The target was a thioesterase: MDIDVRFRDIDALGHVNNAVYATYIEQARTRYFREVLDIDISQSSNVLASISIDFRRPVELSDDRVTVTVDLAELGRSSVTMAHEVRVGDAVVAEAEATIVSLDPDTGKPTPIPEDHRAAMESYHDV

The starting binder was a nanobody, numbered sequentially along its chain: QVQLVESGGGLVQPGGSLRLSCAASGFTVSENIMTWVRQAPGKGPEWIATIFQTGNILYADSTKGRFTISRDNAKNTLYLQMTSLKPEDTALYYCARYDLGSDSDDDLDYRGPGTQVTVSS

Modelled complex:
């Protein structure tokens, strides 16, 4: 997924603020959920449980845009861990993992990922 | 060895406040999904609140706005601040860690023995 680098993303040193990388990853995840799972994440009972980001090199406004990839690192009973690369062209500028937990909206408990969502993710990532 | 120990319960009048603590050992609270659950006599367990590794928080509707979950990562301790307590809040309160990989209907892989809260005039 291509994401434009905005002037607002830039800190006083001329680099994309570290916290903004998480928003790039969130945009890619939102698109993934819509396109692969046919769900609107704003209406789903899913929560970001954890995220880790390794920053490999800075991104500047002149880089224009980044590409965020979405890959499946682990598919659990009630959780999915996705792996991301943030790229400028072919260069990896950051790497991330994010764990999303499926919840029961009435009890707030982790619940099994719906079977059709599990099958869609497995089919998409050829697993 | 994983251990959770709750404290801070007791007898309190309606409208009162209590702060429960859950001291954890054998694992890091901030790296796990942590929850508060209560069980009144003769009833099944009732979920109260959950805090995720990111700091995202969910509350049960029955206690939303009155109870606050938090953690102190330096002390490896989970808290439940309870206010505007009612007689129906009388229960055994315990903290627990969710097991995301469990095959069972009970996703809690470990819980403490609990601390009793009694709300009575």
């Amino acid at each position: 997924m291509d994401i434009d680098v905005r002037f607002r993303d830039i800190d006083a040193l001329g680099h994309v603020n570290n916290a903004v990388y998480a928003t790039y990853i969130e945009q890619a995840r939102t698109r993934y959920f819509r396109e692969v799972l046919d769900i609107d994440i704003s209406q789903s009972s899913n929560v970001l449980a954890s995220i880790s980001i390794d920053f490999r090199r800075p991104v500047e406004l002149s880089d224009d845009r980044v590409t965020v990839t979405v890959d499946l690192a682990e598919l659990g009973r009630s959780s999915v861990t996705m792996a991301h690369e943030v790229r400028v062209g072919d260069a990896v500028v950051a790497e991330a993992e994010a764990t999303i937990v499926s919840l029961d909206p009435d009890t707030g408990k982790p619940t099994p990922i719906p079977e059709d969502h599990r099958a869609a993710m497995e089919s998409y990532h050829d697993v | 060895q994983v251990q959770l120990v709750e404290s801070g319960g007791g007898l309190v009048q309606p409208g009162g406040s209590l702060r429960l603590s859950c001291a954890a050992s054998g694992f890091t609270v901030s790296e796990n999904i942590m929850t508060w659950v209560r069980q009144a006599p003769g009833k099944g367990p009732e979920w109260i609140a959950t805090i995720f590794q990111t700091g995202n928080i969910l509350y049960a509707d029955s206690t939303k706005g009155r109870f606050t979950i938090s953690r102190d990562n330096a002390k490896n301790t989970l808290y439940l601040q309870m206010t505007s307590l009612k007689p129906e809040d009388t229960a055994l309160y315990y903290c627990a860690r969710y097991d995301l990989g469990s095959d069972s209907d009970d996703d809690l892989d470990y819980r403490g023995p609990g601390t009793q809260v009694t709300v009575s005039s």

All structures and binding outcomes here were predicted, not measured.

The first mutant was I33L/Q53F/L58W/Y98W, which changed all three of the binder's CDR loops. The starting design had no reliably modelled placement on the target, so the old residues had no assignable contacts. These substitutions likely disfavored complex formation and were dropped. The mutant could not be placed either, leaving no structural explanation for how the extra aromatic bulk fared.

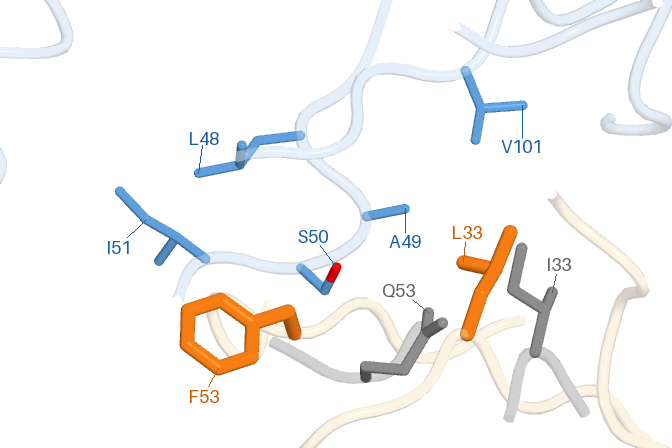
Binder Q53F and I33L near target L48, A49, S50, I51 and V101, with old side chains in gray, new ones in orange and target residues in blue. Dashes in these pictures mark polar contacts in a single prediction; the discussion ignores those that don't recur across predictions.

Next, D103E lengthened an acidic side chain in CDR3 of the starting design, again with no known contacts. This variant kept about the same predicted affinity and was not adopted. Its position on the target remained uncertain, so one extra methylene was apparently too little to settle it.

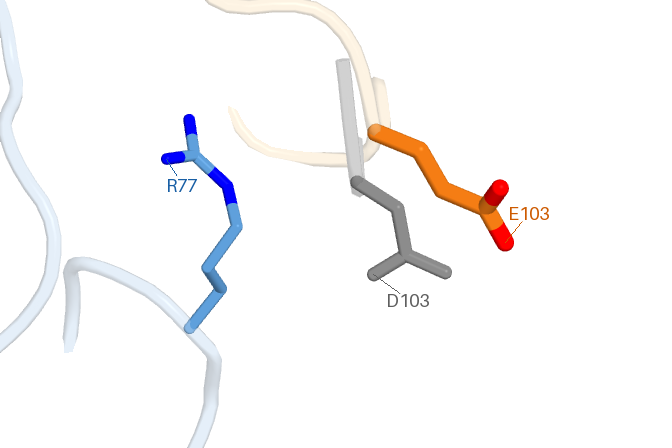
Binder D103E beside target R77.

T54V/L100Y/D107F removed a hydroxyl from CDR2 and put aromatic rings into CDR3, all at positions without established partners. Binding was predicted to be weaker than for the starting design, which stayed in place. No dependable complex emerged to show which substitution was responsible.

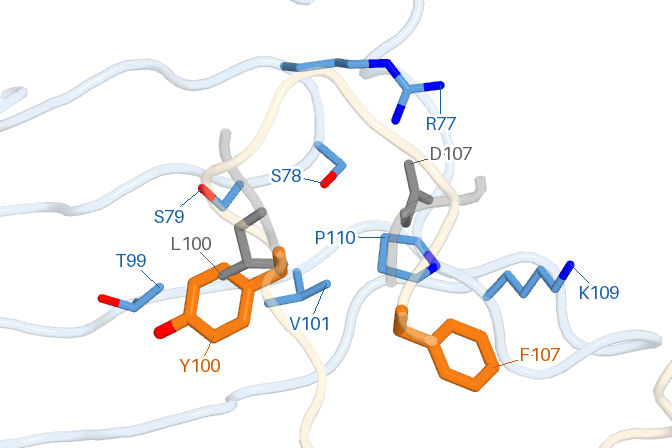
Binder L100Y and D107F with target residues including R77, V101, K109 and P110.

T54Y/N56L/L100S enlarged one CDR2 residue, made another hydrophobic and traded a CDR3 leucine for a small polar residue. There were still no original contacts to consult. This mutant was expected to bind more loosely and was discarded. It too lacked a clear binding mode, so the cause stayed open.

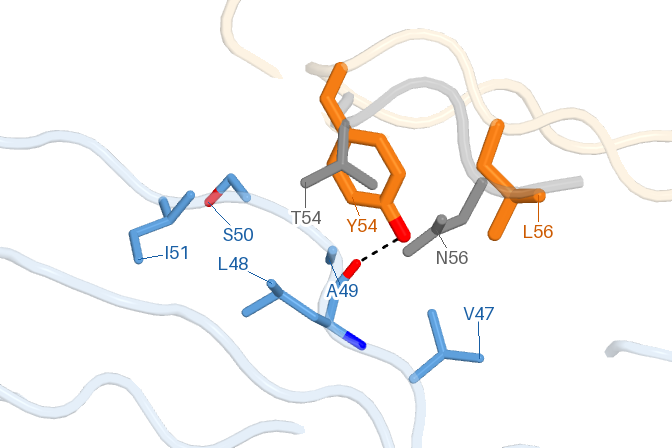
Binder T54Y and N56L along target V47 to I51.

L58V/D103E/D105E shortened a hydrophobic CDR2 residue and lengthened two CDR3 acids, none with a defined contact beforehand. The mutant was predicted to bind more strongly than the start and became the best design so far.

The complex could now be modelled with confidence. Binder V58 rested against target G108, binder E105 grazed target R77, and binder E103 had no consistent partner. Valine may have fitted more easily against the target's glycine-containing loop, and longer acids may have suited its basic residues. D103E alone had made little difference, which suggested that at least one of the other substitutions was needed.

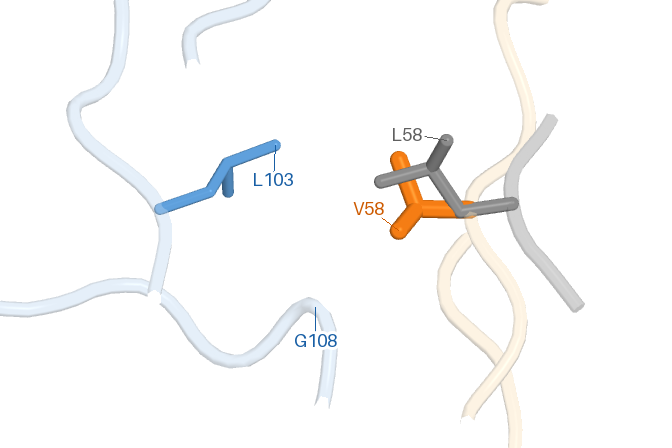
Binder L58V beside target L103 and G108.

On that background, Q53M changed a CDR2 glutamine that lay against target A49 and S50 and shared a backbone hydrogen bond with A49. The substitution likely favored complex formation, and it was carried forward.

Methionine kept the same contacts, while binder L100 lost its packing against target V101. A hydrogen bond between backbones does not require a particular side chain, and a less polar one may have been cheaper to bury against this target strand. The contacts themselves did not explain the gain.

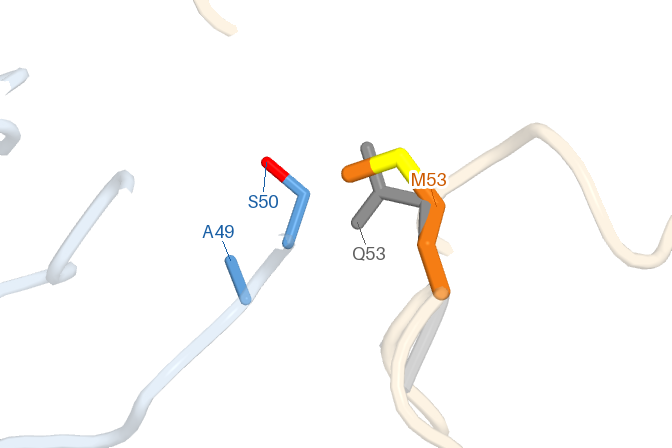
Binder Q53M beside target A49 and S50.

V58H/E105Y/D106Y came next. Binder V58 had sat against target L103 and G108, the backbone of binder E105 had hydrogen-bonded to target R77, and binder D106 had no stable contact. The variant lost a great deal of predicted affinity and was rejected.

It no longer had a credible placement. Putting a polar ring by the target's leucine could have hurt, as could removing negative charge near a basic patch, but these effects could not be separated.

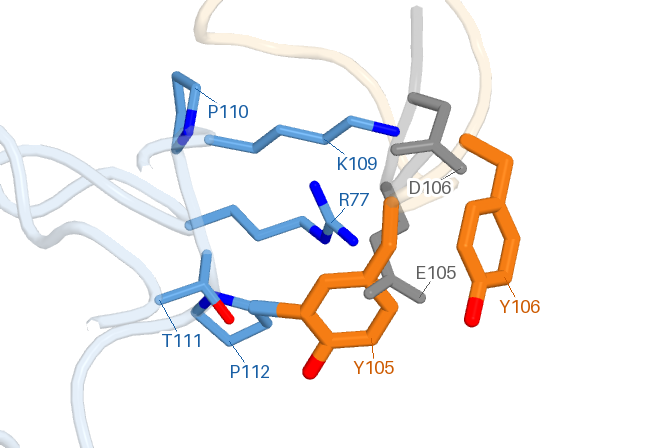
Binder E105Y and D106Y with target R77 and K109 to P112.

F52W/T54F/L100S/E105Y was also built on the M53 design. Binder F52 had packed against target V47, A49 and V101. Binder T54 had lain along target L48 to S50, hydrogen-bonding to the backbones of L48 and A49. Binder L100 had brushed target S79, T99 and V101, and binder E105 had its backbone bond to target R77.

Predicted binding was far weaker than for the best design so far, and the mutant was dropped. No well-defined complex remained. One plausible contributor was phenylalanine at position 54, which added bulk and removed a hydroxyl where the two backbones met.

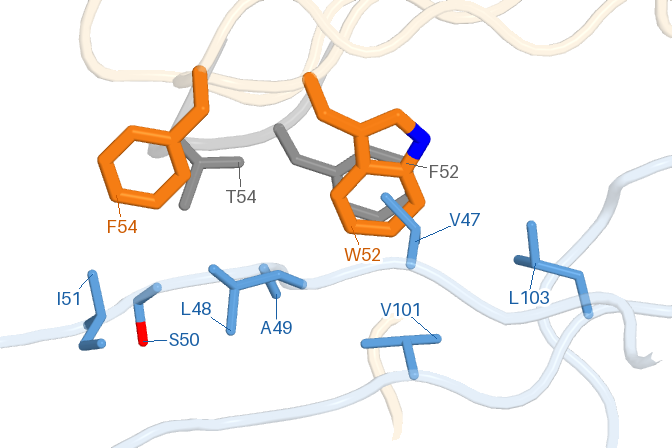
Binder F52W and T54F with target V47 to I51, V101 and L103.

M53Q/Y98V/G101K/D107P restored the CDR2 glutamine and altered CDR3. Binder M53 had contacted target A49 and S50, while binder Y98 had hydrogen-bonded to target S78 and leaned on target P110. Binder G101 and D107 had no regular partners. This mutant was computed to bind more tightly and became the best design so far.

Binder Q53 retained the strand contacts, and K101 found no steady partner. Binder V98 only skimmed target P110, but binder P107 and L100 now both packed against that proline. L100 also regained target V101, and binder F52 shifted from target V101 to L103. The smaller residue at 98 and the rigid proline at 107 may together have let CDR3 fit more closely, although no single substitution could be credited.

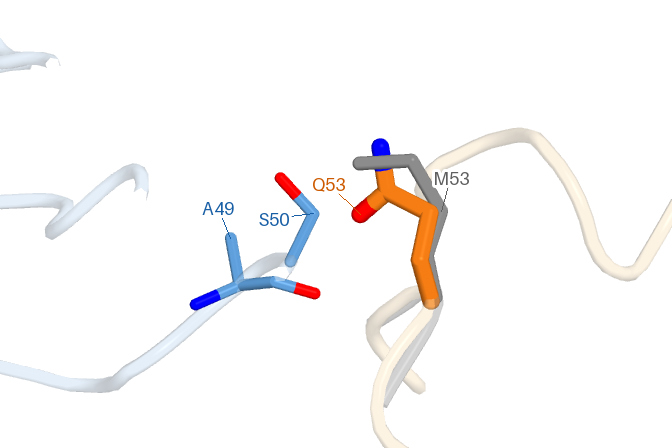
Binder M53Q next to target A49 and S50.

F52W was then tried alone, replacing the binder phenylalanine that covered target V47, A49 and L103. The mutant was predicted to bind more weakly, so phenylalanine stayed.

Tryptophan kept those partners and added target V101, and binder V58 reached target V47. However, binder Q53 lost its packing on target A49, and binder L100 and P107 both came away from target P110. Binder D61 gained a backbone hydrogen bond with target D106, which also brought their negative charges together. The larger ring seemed to win local contact by displacing the rest of the interface.

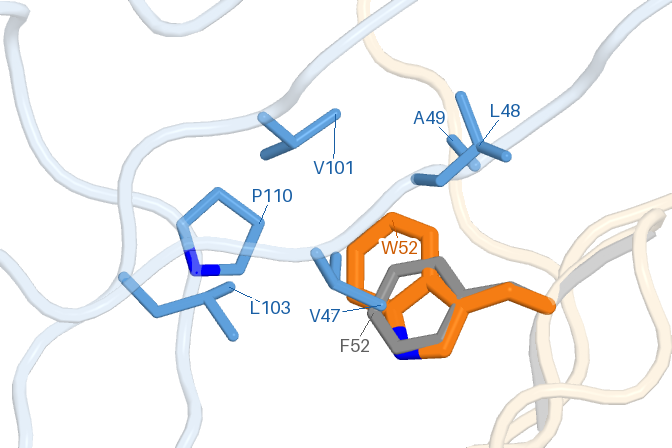
Binder F52W among target V47, L48, A49, V101, L103 and P110.

V29I added a methyl group to a CDR1 residue that had no lasting contact with the target. It likely left complex formation essentially unaffected and was not kept. Isoleucine did not engage the target either, as might be expected for a conservative change away from the interface.

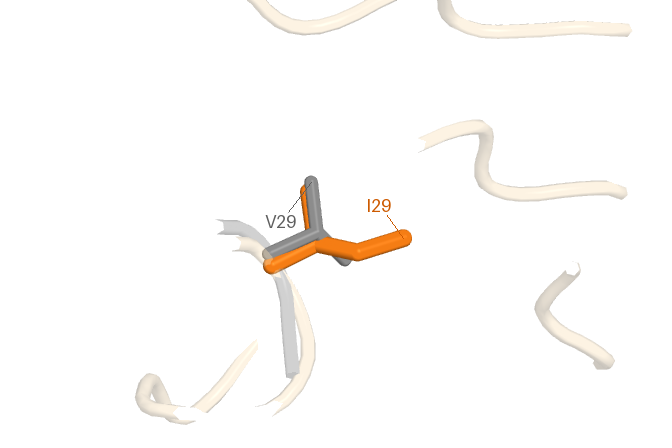
Binder V29I, with no target residue close enough to be drawn.

In N56L/V98I/E105D, the old binder N56 had packed against target V47 and hydrogen-bonded to the backbone of target L48. Binder V98 and E105 had only glanced off target P110 and K109, respectively. The variant lost predicted affinity and was set aside.

Binder L56 still met target V47, but its hydrocarbon side chain could not supply the hydrogen bond. Binder I98 stayed marginal, and binder D105 formed a salt bridge with target R77. The lost bond to the strand may have outweighed the new ion pair, since exposed salt bridges often contribute little.

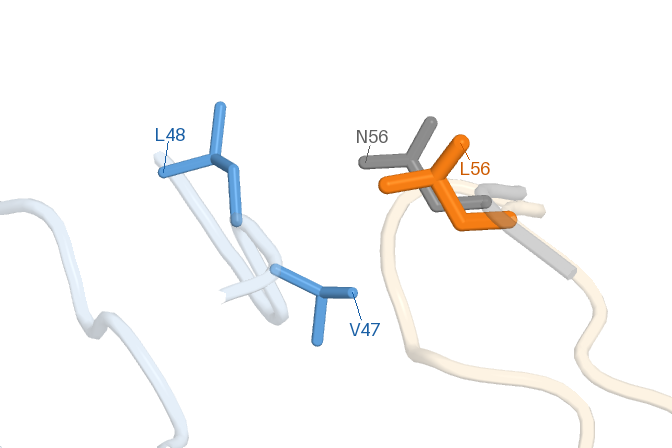
Binder N56L beside target V47 and L48.

F52I put a smaller, branched side chain in place of the binder ring that spanned target V47, A49 and L103. Modelled binding was much weaker than for the best design so far, and the substitution was rejected.

Isoleucine reached only target V47. Binder Q53 traded its backbone-to-backbone bond with target A49 for a different hydrogen bond and lost target S50, while binder T54 stopped packing on target L48. New contacts from binder T50 and V58 to target G108 evidently did not compensate. Taken with F52W, this suggested that the patch needed phenylalanine's size and flat shape as well as its hydrophobicity.

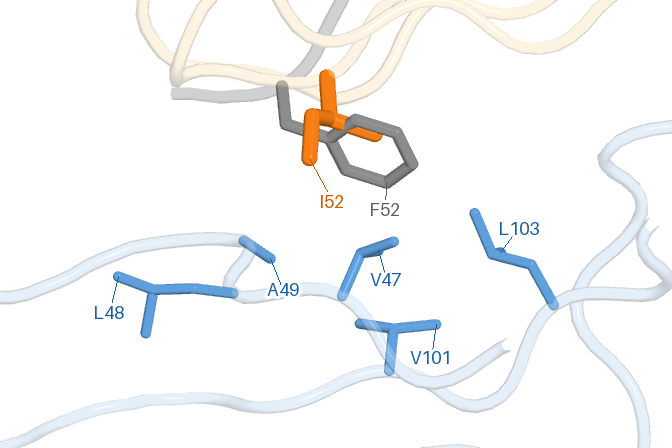
Binder F52I among target V47, L48, A49, V101 and L103.

I33V/Q53E/P107L/L108I followed. Binder I33 had lightly touched target A49, binder Q53 had engaged target A49 and S50, binder P107 had rested on target P110, and binder L108 had no consistent contact. This mutant was expected to bind about as well as the best design so far, which was retained.

Binder E53 kept the backbone bond and the packing on target S50, and binder L107 still met target P110. Gains along target D106 to G108 accompanied losses that included binder F52 on target L103 and the salt bridge from binder D106 to target K109. These shifts may have roughly cancelled.

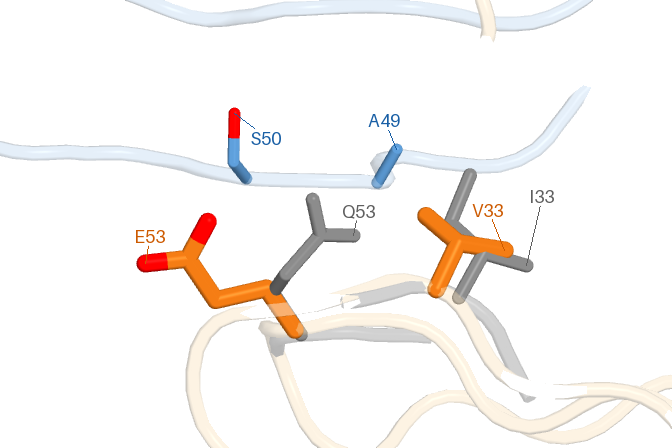
Binder Q53E and I33V near target A49 and S50.

L100G/E103D/D106G shortened or removed three CDR3 side chains. Binder L100 had bridged target V101 and P110, binder E103 had lain against target R77, and binder D106 had paired with target K109. The mutant was predicted to bind far more weakly and was discarded.

It could not be placed reliably. The glycines removed both hydrophobic surface and a charge, and probably made the loop more flexible, though each substitution's share of the damage was unknown.

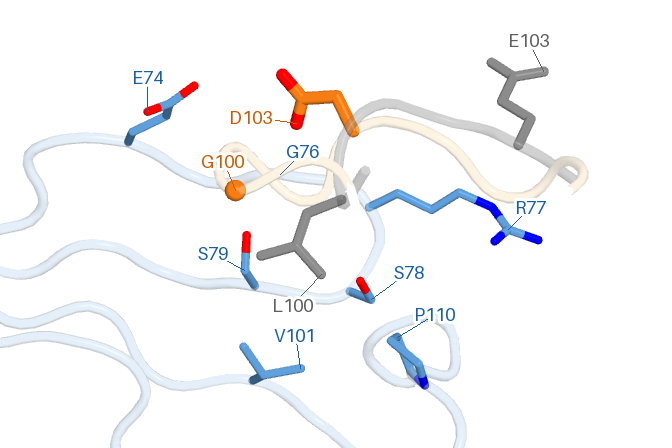
Binder L100G and E103D laid onto the earlier design's pose, near target residues including R77, S79, V101 and P110.

V58L/V98Y/E103D returned three binder positions to their starting residues. V58 had been in faint contact with target L103 and G108, V98 had skimmed target P110, and E103 had packed against target R77. The combination likely disfavored complex formation by a wide margin and was not kept.

Binder L58 and Y98 packed more fully on target L103 and P110, respectively, and binder K101 paired with target E74. But binder D103 scarcely reached target R77, and binder D106 lost its salt bridge to target K109. The binder's framework W47 also slid from target K109 and P110 to T107 and G108. The bulkier residues may have shifted the binder along this loop, with the shorter acid adding to the cost.

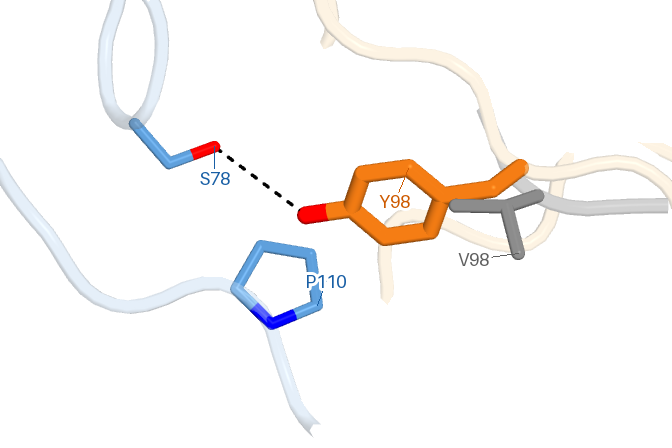
Binder V98Y beside target S78 and P110.

I33Q put a longer, polar side chain at a CDR1 position that had just brushed target A49. The variant roughly kept its predicted affinity and was not adopted.

Binder Q33 packed against target A49, binder Q53 bonded to the backbone of target I51, and contacts appeared at target T107 and G108. Meanwhile, binder F52, Q53 and L100 lost packing on target L103, A49 and P110, respectively. The interface appeared to rearrange without a net benefit.

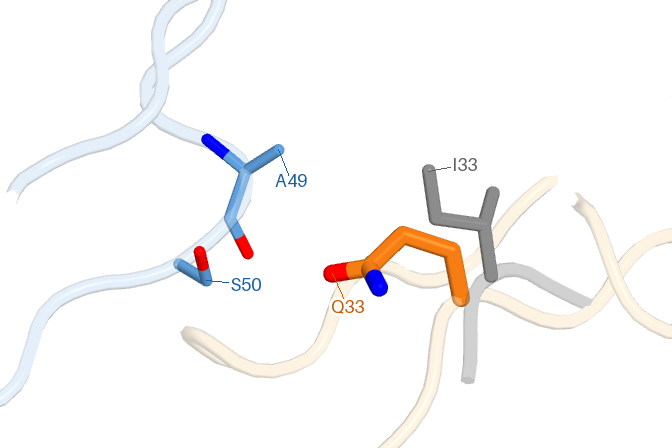
Binder I33Q near target A49 and S50.

F52W/N56M/S102E/E103Q changed both CDR2 and CDR3. Binder F52 had covered target V47, A49 and L103, and binder N56 had contacted target V47 and the L48 backbone. Binder S102 and E103 had both met target R77, the serine only lightly. Predicted binding was much weaker, and the mutant was dropped.

No trustworthy complex was obtained. F52W had already been unfavorable alone, and losing the asparagine's hydrogen bond or moving the negative charge may have compounded it.

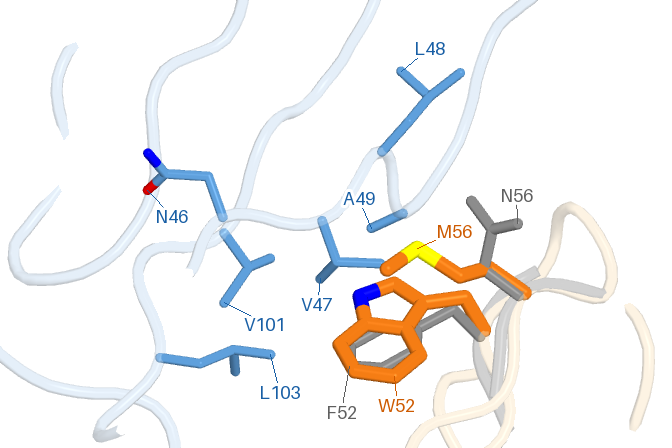
Binder F52W and N56M laid onto the earlier design's pose, with target N46 to A49, V101 and L103.

The best design overall carried L58V/Y98V/G101K/D103E/D105E/D107P. It had a confidently modelled interface and was predicted to bind far better than the start.

Its sequence was: QVQLVESGGGLVQPGGSLRLSCAASGFTVSENIMTWVRQAPGKGPEWIATIFQTGNIVYADSTKGRFTISRDNAKNTLYLQMTSLKPEDTALYYCARVDLKSESEDPLDYRGPGTQVTVSS

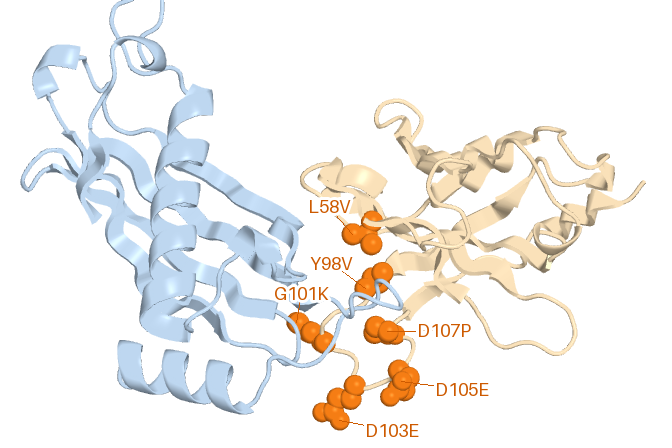
The whole final complex, with the target in pale blue, the binder in pale orange and side chains that differ from the start as orange spheres.

The predictions favored a binder that laid CDR2 along the target's V47 to S50 strand. The clearest requirement was phenylalanine at binder position 52, covering target V47, A49 and L103, where tryptophan was worse and isoleucine much worse. Small polar residues, binder T54 and N56, supplied hydrogen bonds to the target backbone, though they were only ever replaced alongside other residues. Binder position 53 bonded through its own backbone and accommodated glutamine, methionine or glutamate.

At the target's loops, the predictions favored hydrophobic packing around target P110 from binder W47, L100 and a proline or leucine at 107. They also favored acids facing basic residues, with binder E103 at target R77 and binder D106 at target K109, together with compact valines at binder positions 58 and 98. These preferences came mostly from combined substitutions and were less certain. The changes to avoid were adding aromatic bulk in CDR2, giving up hydrogen bonds to the strand, and stripping CDR3 of its leucine or its acids.